Computed rounds of single and paired edits to a nanobody against a bacterial carrier domain

The target is a carrier domain-containing protein from Gammaproteobacteria, and the sequence used here may be one domain of a longer protein. Carrier domains typically hold a biosynthetic intermediate on a flexible arm attached to a conserved serine. The target chain reads: MNIATVVNSVIGELTDFEIDRITEQTLISDIHLVSLDYVSIQVALKKELGISIDVNKLPTANLNTIGEFYQFCREASV

The binder is a nanobody, a single antibody domain of 113 residues, numbered here sequentially along the chain rather than by an antibody scheme. The starting design reads: QVQLQESGGGLVQAGGSLRLSCAASGNISSDTIMGWYRQAPGKEREFVAAIDGDGSTVYADSVKGRFTISRDNAKNTVYLQMNSLKPEDTAVYYCASFWFDYWGQGTQVTVSS

The predicted pose of the binder on its target:
């Protein structure tokens, strides 16, 4: 599994957003994630891929699209 | 600004229970996400549990079913009830607020076999 697959799976479980419509250009604001959903994504990434992201850095990361969020997660995986 | 103070740590035998408390002071909103992280010596900090203002919770897979996070908004306090403790739960436990990057000083939990 990869980062996008894990993230989109959590989105599909927690929101009404149709995950088949997600592209890297999809605006995060259109998905309507609440703050706790990011913690759920953090847990899923650690469980499935061993990746530890720091959700407290999200407000300063200036992320607009879901593709940018995937990259944030990739960079955290160093 | 927010100040966080953990308490309730200690030494306990495997299978035992402890209850941690985190008292928050300052201008904290009732909808602020509060949580617990832990760090064992030589290991990276690990997420444990979080609770939002509506009472919704998220747990790390390793503690699900054993730990319960709760909050008392009137007291600005978050609790972590830890049951069925295992030696691998040994760590310093930190209370944290999301989005503000505030951490307490930590409380040691040691689980002996």
């Amino acid at each position: 599994m990869n980062i996008a697959t894990v993230v989109n799976s959590v989105i599909g479980e927690l929101t009404d957003f149709e995950i088949d419509r997600i592209t890297e250009q999809t605006l995060i604001s259109d998905i309507h994630l609440v703050s706790l959903d990011y913690v759920s994504i953090q847990v899923a990434l650690k469980k499935e891929l061993g990746i530890s992201i720091d959700v407290n850095k999200l407000p300063t990361a200036n992320l607009n699209t879901i593709g940018e969020f995937y990259q944030f997660c990739r960079e955290a995986s160093v | 600004q927010v100040q966080l103070q953990e308490s309730g740590g200690g030494l306990v035998q495997a299978g035992g229970s402890l209850r941690l408390s985190c008292a928050a002071s300052g201008n904290i909103s009732s909808d602020t996400i509060m949580g617990w992280y832990r760090q064992a010596p030589g290991k990276e900090r690990e997420f444990v549990a979080a609770i939002d203002g509506d009472g919704s919770t998220v747990y790390a897979d390793s503690v699900k079913g054993r730990f319960t996070i709760s909050r008392d908004n009137a007291k600005n306090t978050v609790y972590l009830q830890m049951n069925s403790l295992k030696p691998e739960d040994t760590a310093v436990y930190y209370c944290a607020s999301f989005w503000f990057d505030y951490w307490g000083q930590g409380t040691q939990v040691t689980v002996s076999s």

The site on the target is mostly helical. It begins at the loop residue V34, continues through S35, L36, Y38, V39, S40, Q42, V43 and K47, and is completed by V55, N56, L58 and P59. Most of this surface is greasy, with V39 near its middle, while S35, Q42 and N56 offer polar groups and K47 a positive charge.

The starting nanobody covered the site with three loops and part of its framework. In CDR1, I33 lay against target S35 and L36. In CDR2, D52 contacted L36, and V58 contacted L36, V39 and V43. From the framework, F47 covered V39, Q42 and V43, while D61 paired its negative charge with K47. In CDR3, F98 rested on V39 and V55, and W99 contacted S35, Y38, L58 and P59, with hydrogen bonds to S35 and, through its backbone, to N56.

Both the complexes and the binding outcomes described below are computer predictions, and none has been measured. Each round started from the parent, meaning the best predicted design up to that point.

Round 1 tested S56R in CDR2. The edit is predicted to stabilize the complex, and R56 was carried into the parent. The original serine only grazed target L36; the arginine made light contact with both V34 and L36. A longer, positively charged side chain may suit this edge of the site, where the acidic D37 is the next residue along the target, although the contacts themselves stayed slight.

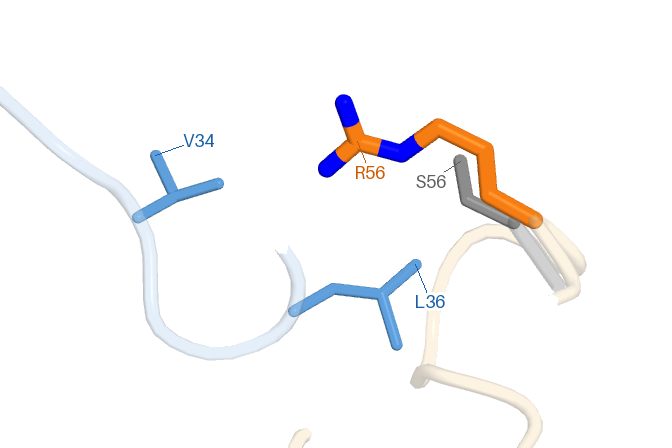
Close-up of S56R with target residues V34 and L36; the old side chain is gray, the new one orange and the target's residues blue. Throughout, dashed lines are the polar contacts of just the one model drawn; the text follows the consensus of the predictions, so the two can differ.

Round 2 combined Y59E in CDR2 with D101S in CDR3. Predicted affinity was about unchanged, and the parent was kept. Residue 59 had only a glancing contact with target V43, and residue 101 a similar one with N56; both contacts survived the edits. With so little touching the target at either position, a change in charge or size probably had little to act on.

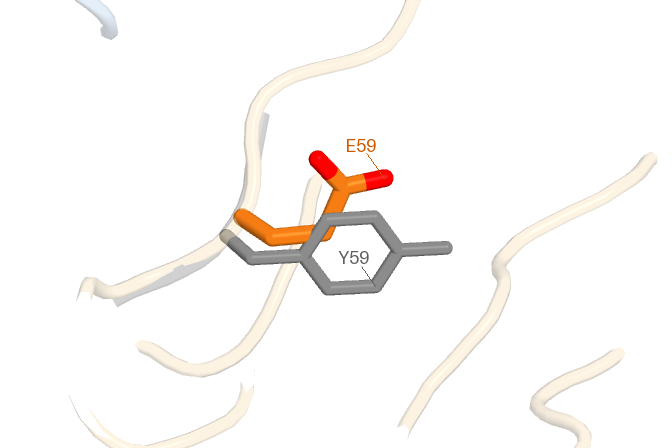
Close-up of Y59E, with no target residue close enough to be drawn.

Round 3 took the CDR3 position alone, with D101E. The edit is predicted to bind about as well as the parent, which stayed in place. Glutamate keeps the negative charge of aspartate on a slightly longer side chain, and its contact with target N56 was as light as before, which is consistent with the flat result.

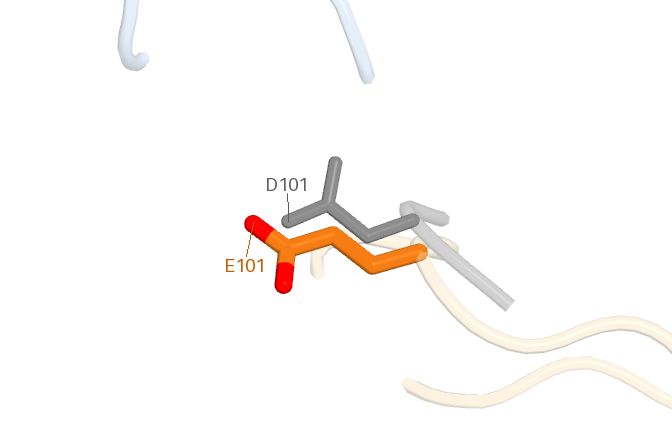
Close-up of D101E, with no target residue close enough to be drawn.

Round 4 tested W99F, also in CDR3. The predicted effect is positive, and F99 entered the parent. In that parent, W99 had been resting on target L58 and P59. F99 instead contacted S35, Y38, V39, V55 and P59, and its backbone made a hydrogen bond to N56; the neighboring D101 also gained a hydrogen bond to N56. The smaller aromatic ring seems to fit among these mostly greasy residues more fully than the bulky indole did.

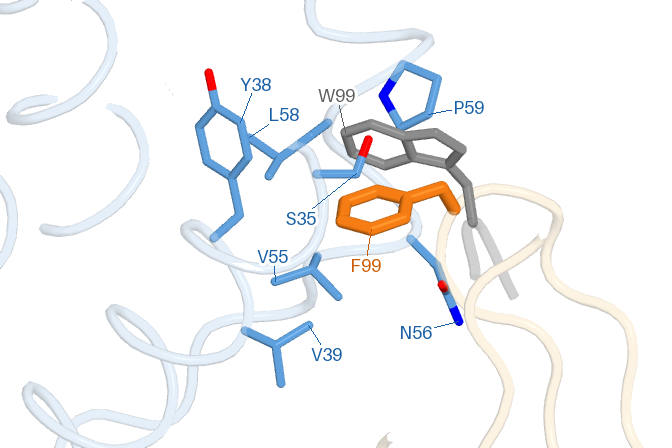
Close-up of W99F with target residues S35, Y38, V39, V55, N56, L58 and P59.

Round 5 placed a polar residue in CDR1 with I33N. This variant is a poorer predicted binder, so I33 was retained. The isoleucine had lain against target S35 and L36; the asparagine made a hydrogen bond to S35 but gave up the contact with L36. Nearby, R56 formed a salt bridge with D37 and F99 picked up L58, while F99 lost V39 and D101 lost its hydrogen bond to N56. The new polar contacts apparently did not repay the loss of greasy ones.

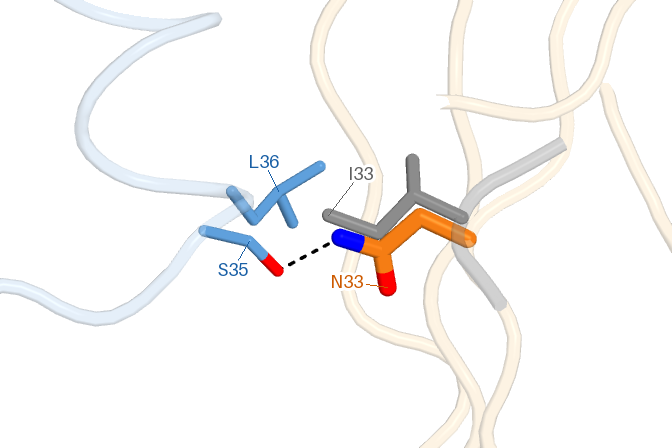
Close-up of I33N with target residues S35 and L36.

Round 6 returned to CDR2 with Y59L. The prediction shows no real change, and the parent stood. Tyrosine and leucine alike only brushed target V43, and although V58 gained a contact with S40, this did not move the outcome. Residue 59 again looks too peripheral for its side chain to matter much.

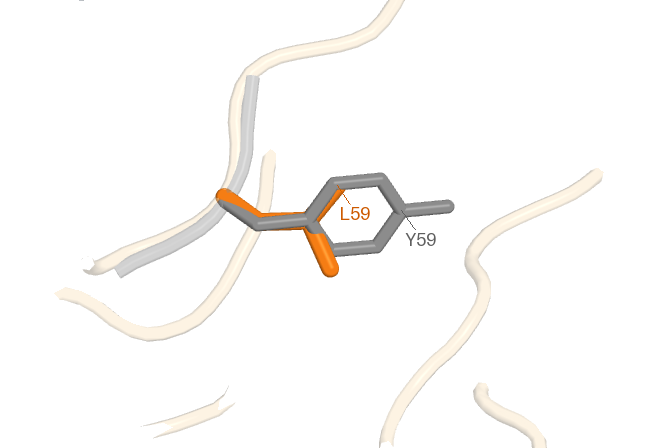
Close-up of Y59L, with no target residue close enough to be drawn.

Round 7 paired T57L in CDR2 with F99L in CDR3. Together they are predicted to destabilize the complex strongly, and neither was kept. Residue 57 touched target L36 only lightly before and after. F99, by contrast, had covered S35, Y38, V39, V55 and P59; L99 kept the backbone hydrogen bond to N56 but packed against P59 alone, even as R56 gained a salt bridge with D37. The lost aromatic contacts are the likelier cause, but this pair cannot divide the blame.

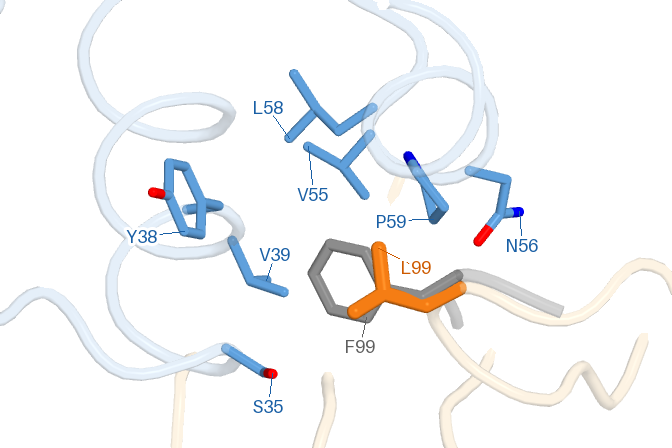
Close-up of F99L with target residues S35, Y38, V39, V55, N56, L58 and P59.

Round 8 made F99L by itself. It is predicted to bind worse than the parent, though the drop was smaller than for the pair, and F99 remained. Leucine was left with a faint contact to target S35, and the backbone hydrogen bond to N56 and that of D101 to the same residue both disappeared. Leucine is greasy but lacks the flat ring, which this pocket appears to need. The comparison also suggests that T57L added to the harm in the previous round.

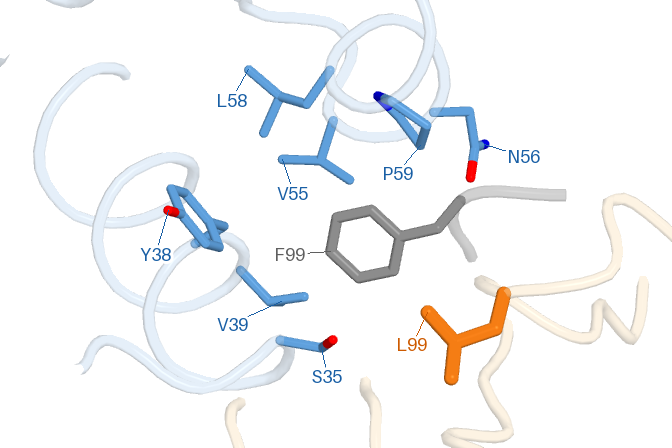
Close-up of F99L with target residues S35, Y38, V39, V55, N56, L58 and P59.

Round 9 tested D52L in CDR2. Predicted affinity is far lower, and D52 was kept. The aspartate had contacted target L36, but the leucine variant could not be placed on the target with any confidence, so its contacts cannot explain the result. Replacing a charged side chain with a greasy one was poorly tolerated here, even beside a leucine.

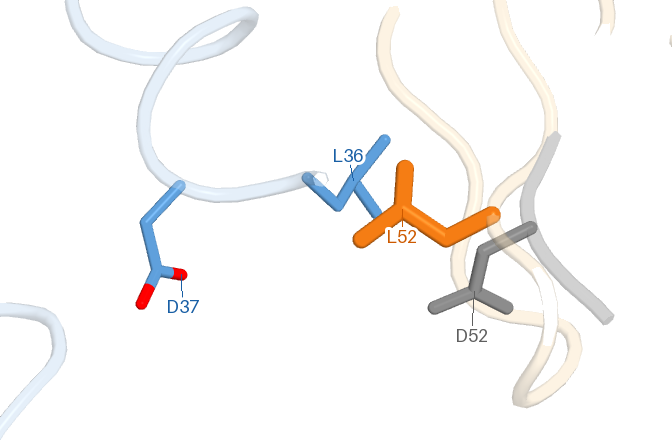
Close-up of D52L, the variant laid onto the earlier design's pose, with target residues L36 and D37.

Round 10 joined F99L to F100Y, both in CDR3. The pair is a poorer predicted binder, and the parent was unchanged. L99 retained only slight contact with target N56 and P59 in place of the broad surface F99 had covered, whereas residue 100 grazed N56 with either side chain. The result resembles that of F99L alone, so the loss at position 99 could account for it.

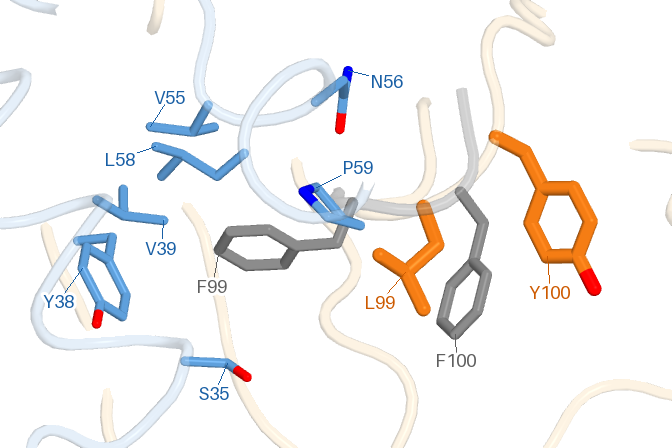
Close-up of F99L and F100Y with target residues S35, Y38, V39, V55, N56, L58 and P59.

Round 11 tested F98L in CDR3. This edit is predicted to bind better, and L98 joined the parent. The phenylalanine had rested on target V39 and V55; the leucine kept firm contact only with V55, and D101 lost its hydrogen bond to N56. On contacts alone the gain is unexplained. At most, it suggests that a smaller greasy side chain is enough beside these valines.

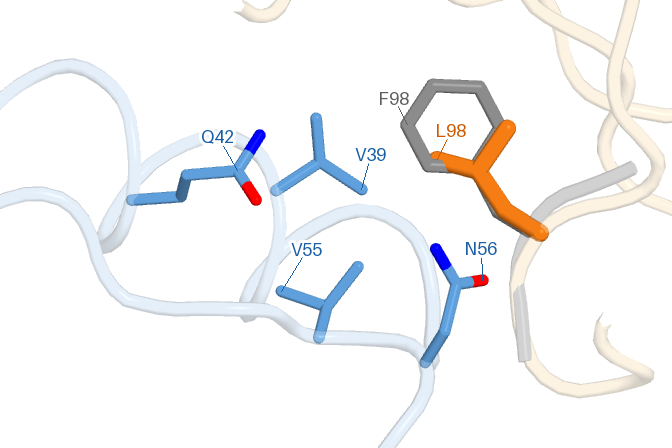
Close-up of F98L with target residues V39, Q42, V55 and N56.

Round 12 examined F100Y on its own. Predicted binding was essentially level with the parent, which was kept. The added hydroxyl group changed nothing visible, as both side chains made the same slight contact with target N56. This also strengthens the case that F99L drove the loss when the two edits were combined.

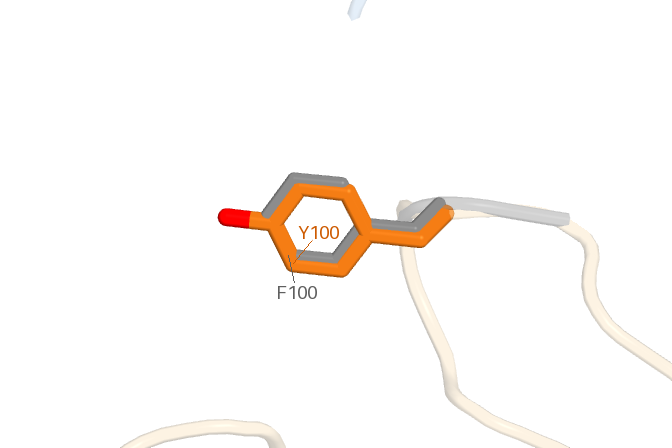
Close-up of F100Y, with no target residue close enough to be drawn.

Round 13 tested A50V, at the start of CDR2. The predicted effect is strongly negative, and A50 was retained. Alanine had lightly touched target L36 and V39. Valine packed more firmly on V39, but D52 lost its contact with L36 and F99 its contact with V39. The extra bulk probably crowded a tight spot, gaining one contact at the expense of its neighbors.

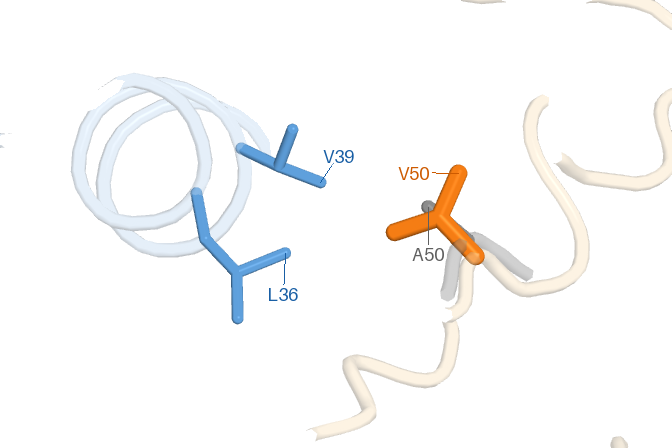
Close-up of A50V with target residues L36 and V39.

Round 14 tested F100L in CDR3. The variant is predicted to bind about equally well, leaving the parent as it was. Leucine, like phenylalanine and tyrosine before it, made only passing contact with target N56. An aromatic ring does not seem to be required at this position.

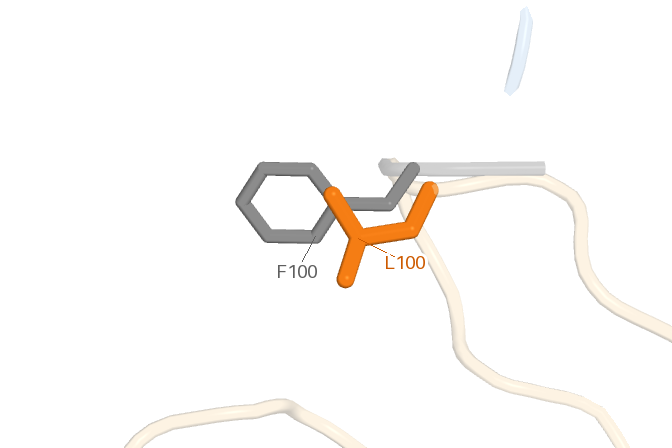
Close-up of F100L, with no target residue close enough to be drawn.

Round 15 combined I33V in CDR1 with F100M in CDR3. The pair is a better predicted binder, and both edits were carried forward. The contacts do not show why: V33 touched target S35 and L36 more lightly than I33 had, and M100 made no lasting contact. Valine does keep position 33 greasy, but the gain cannot be assigned to either edit.

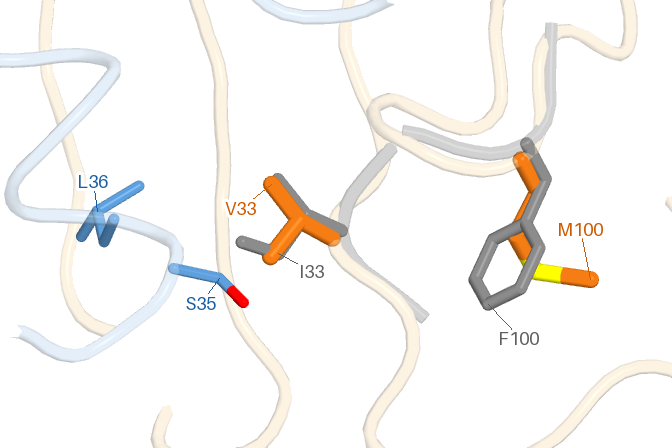
Close-up of I33V and F100M with target residues S35 and L36.

Round 16 reversed the charge in CDR2 with R56E. The complex is predicted to be far less stable, and R56 stayed. The arginine had lightly touched target V34 and L36. The glutamate instead packed on K46 and K47, with a salt bridge to K46, and the nanobody settled in a different pose. A negative charge is likely to be drawn toward these lysines, and the new pairing evidently did not make up for the original arrangement.

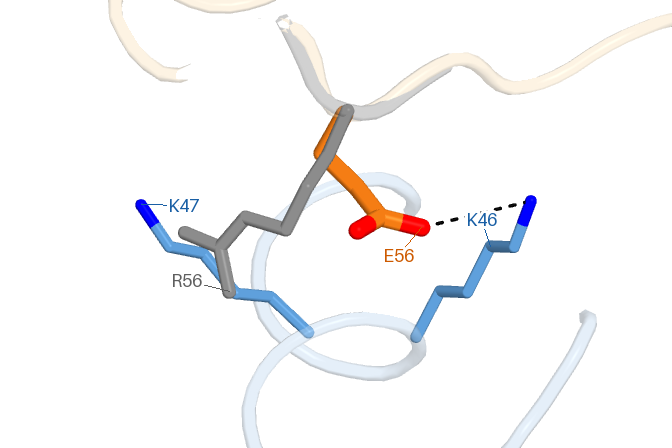
Close-up of R56E, the old binder laid onto the new pose, with target residues K46 and K47.

Round 17 tested L98S in CDR3. Predicted affinity is lower, and L98 was kept. In the parent, the leucine lightly touched target V39, V55 and N56; the serine reached only N56. A small polar side chain offers little to the two valines, which probably accounts for the loss.

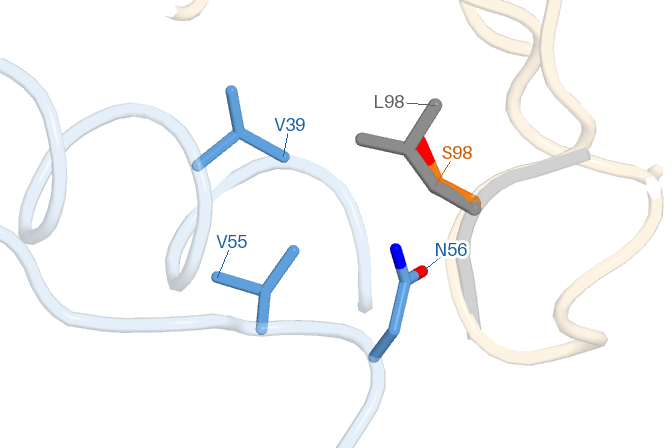
Close-up of L98S with target residues V39, V55 and N56.

Round 18 combined Y59I in CDR2 with F99S in CDR3. The pair is predicted to bind far worse, and the parent was retained. I59 lost the faint contact with target V43. S99 kept only traces of contact with N56 and P59, and F47 let go of Q42, while V33 packed more closely on S35 and L36. Losing the aromatic ring at position 99 is the probable main cause, since other changes at position 59 had little effect, but Y59I was not tried alone.

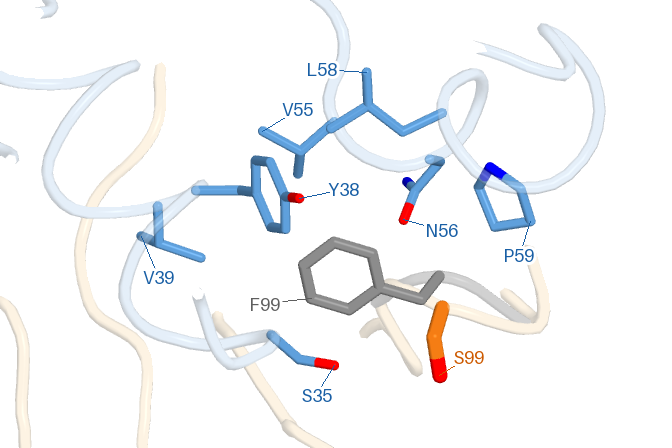
Close-up of F99S with target residues S35, Y38, V39, V55, N56, L58 and P59.

The best predicted design is therefore the parent left by round 15, which carries S56R, W99F, F98L, I33V and F100M. Its predicted affinity is far higher than that of the starting nanobody, and its modeled interface is confident. Its sequence reads: QVQLQESGGGLVQAGGSLRLSCAASGNISSDTVMGWYRQAPGKEREFVAAIDGDGRTVYADSVKGRFTISRDNAKNTVYLQMNSLKPEDTAVYYCASLFMDYWGQGTQVTVSS

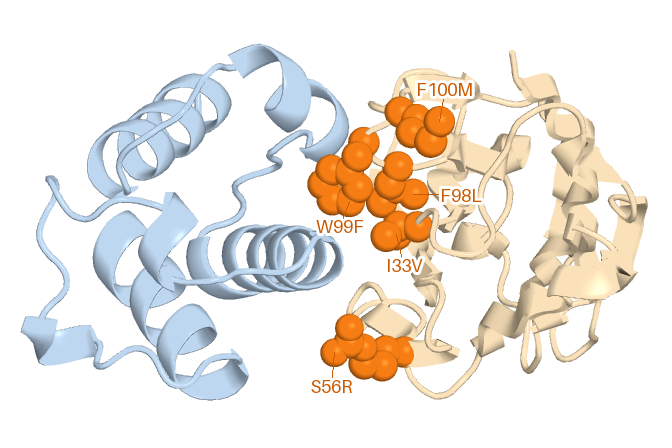
The whole final complex, with the target pale blue, the binder pale orange and the side chains that differ from the start shown as orange spheres.

Taken together, the predictions favor a binder that sets one well-fitted aromatic side chain into the greasy part of this target. Position 99 carries that role: phenylalanine touches S35, Y38, V39, V55 and P59, and its backbone bonds to N56. Tryptophan was predicted to be poorer, leucine was worse each time it appeared, and serine came with a large loss, though alongside another edit. Position 98 favors a greasy residue of moderate size, with leucine ahead of phenylalanine and serine behind leucine.

In CDR2, the predictions favor arginine at position 56, with serine weaker and glutamate much worse. They also favor keeping the small alanine at 50 and the aspartate at 52, where the single replacement tried at each was costly. Position 33 should stay greasy: asparagine was unfavorable, while valine was accepted as part of a pair. F47 and V58 cover V39 and V43, and D61 pairs with K47; these were never edited, so their value is inferred from contacts alone.

Positions 59, 100 and 101 sit at the margin and tolerated most of what was tried, so they offer freedom more than affinity. What the predictions advise against is extra bulk at position 50, a negative charge at 56, and polar side chains facing the target's valines and L36. A new hydrogen bond or salt bridge was no guarantee of a better prediction when it came at the cost of greasy contact or the original pose.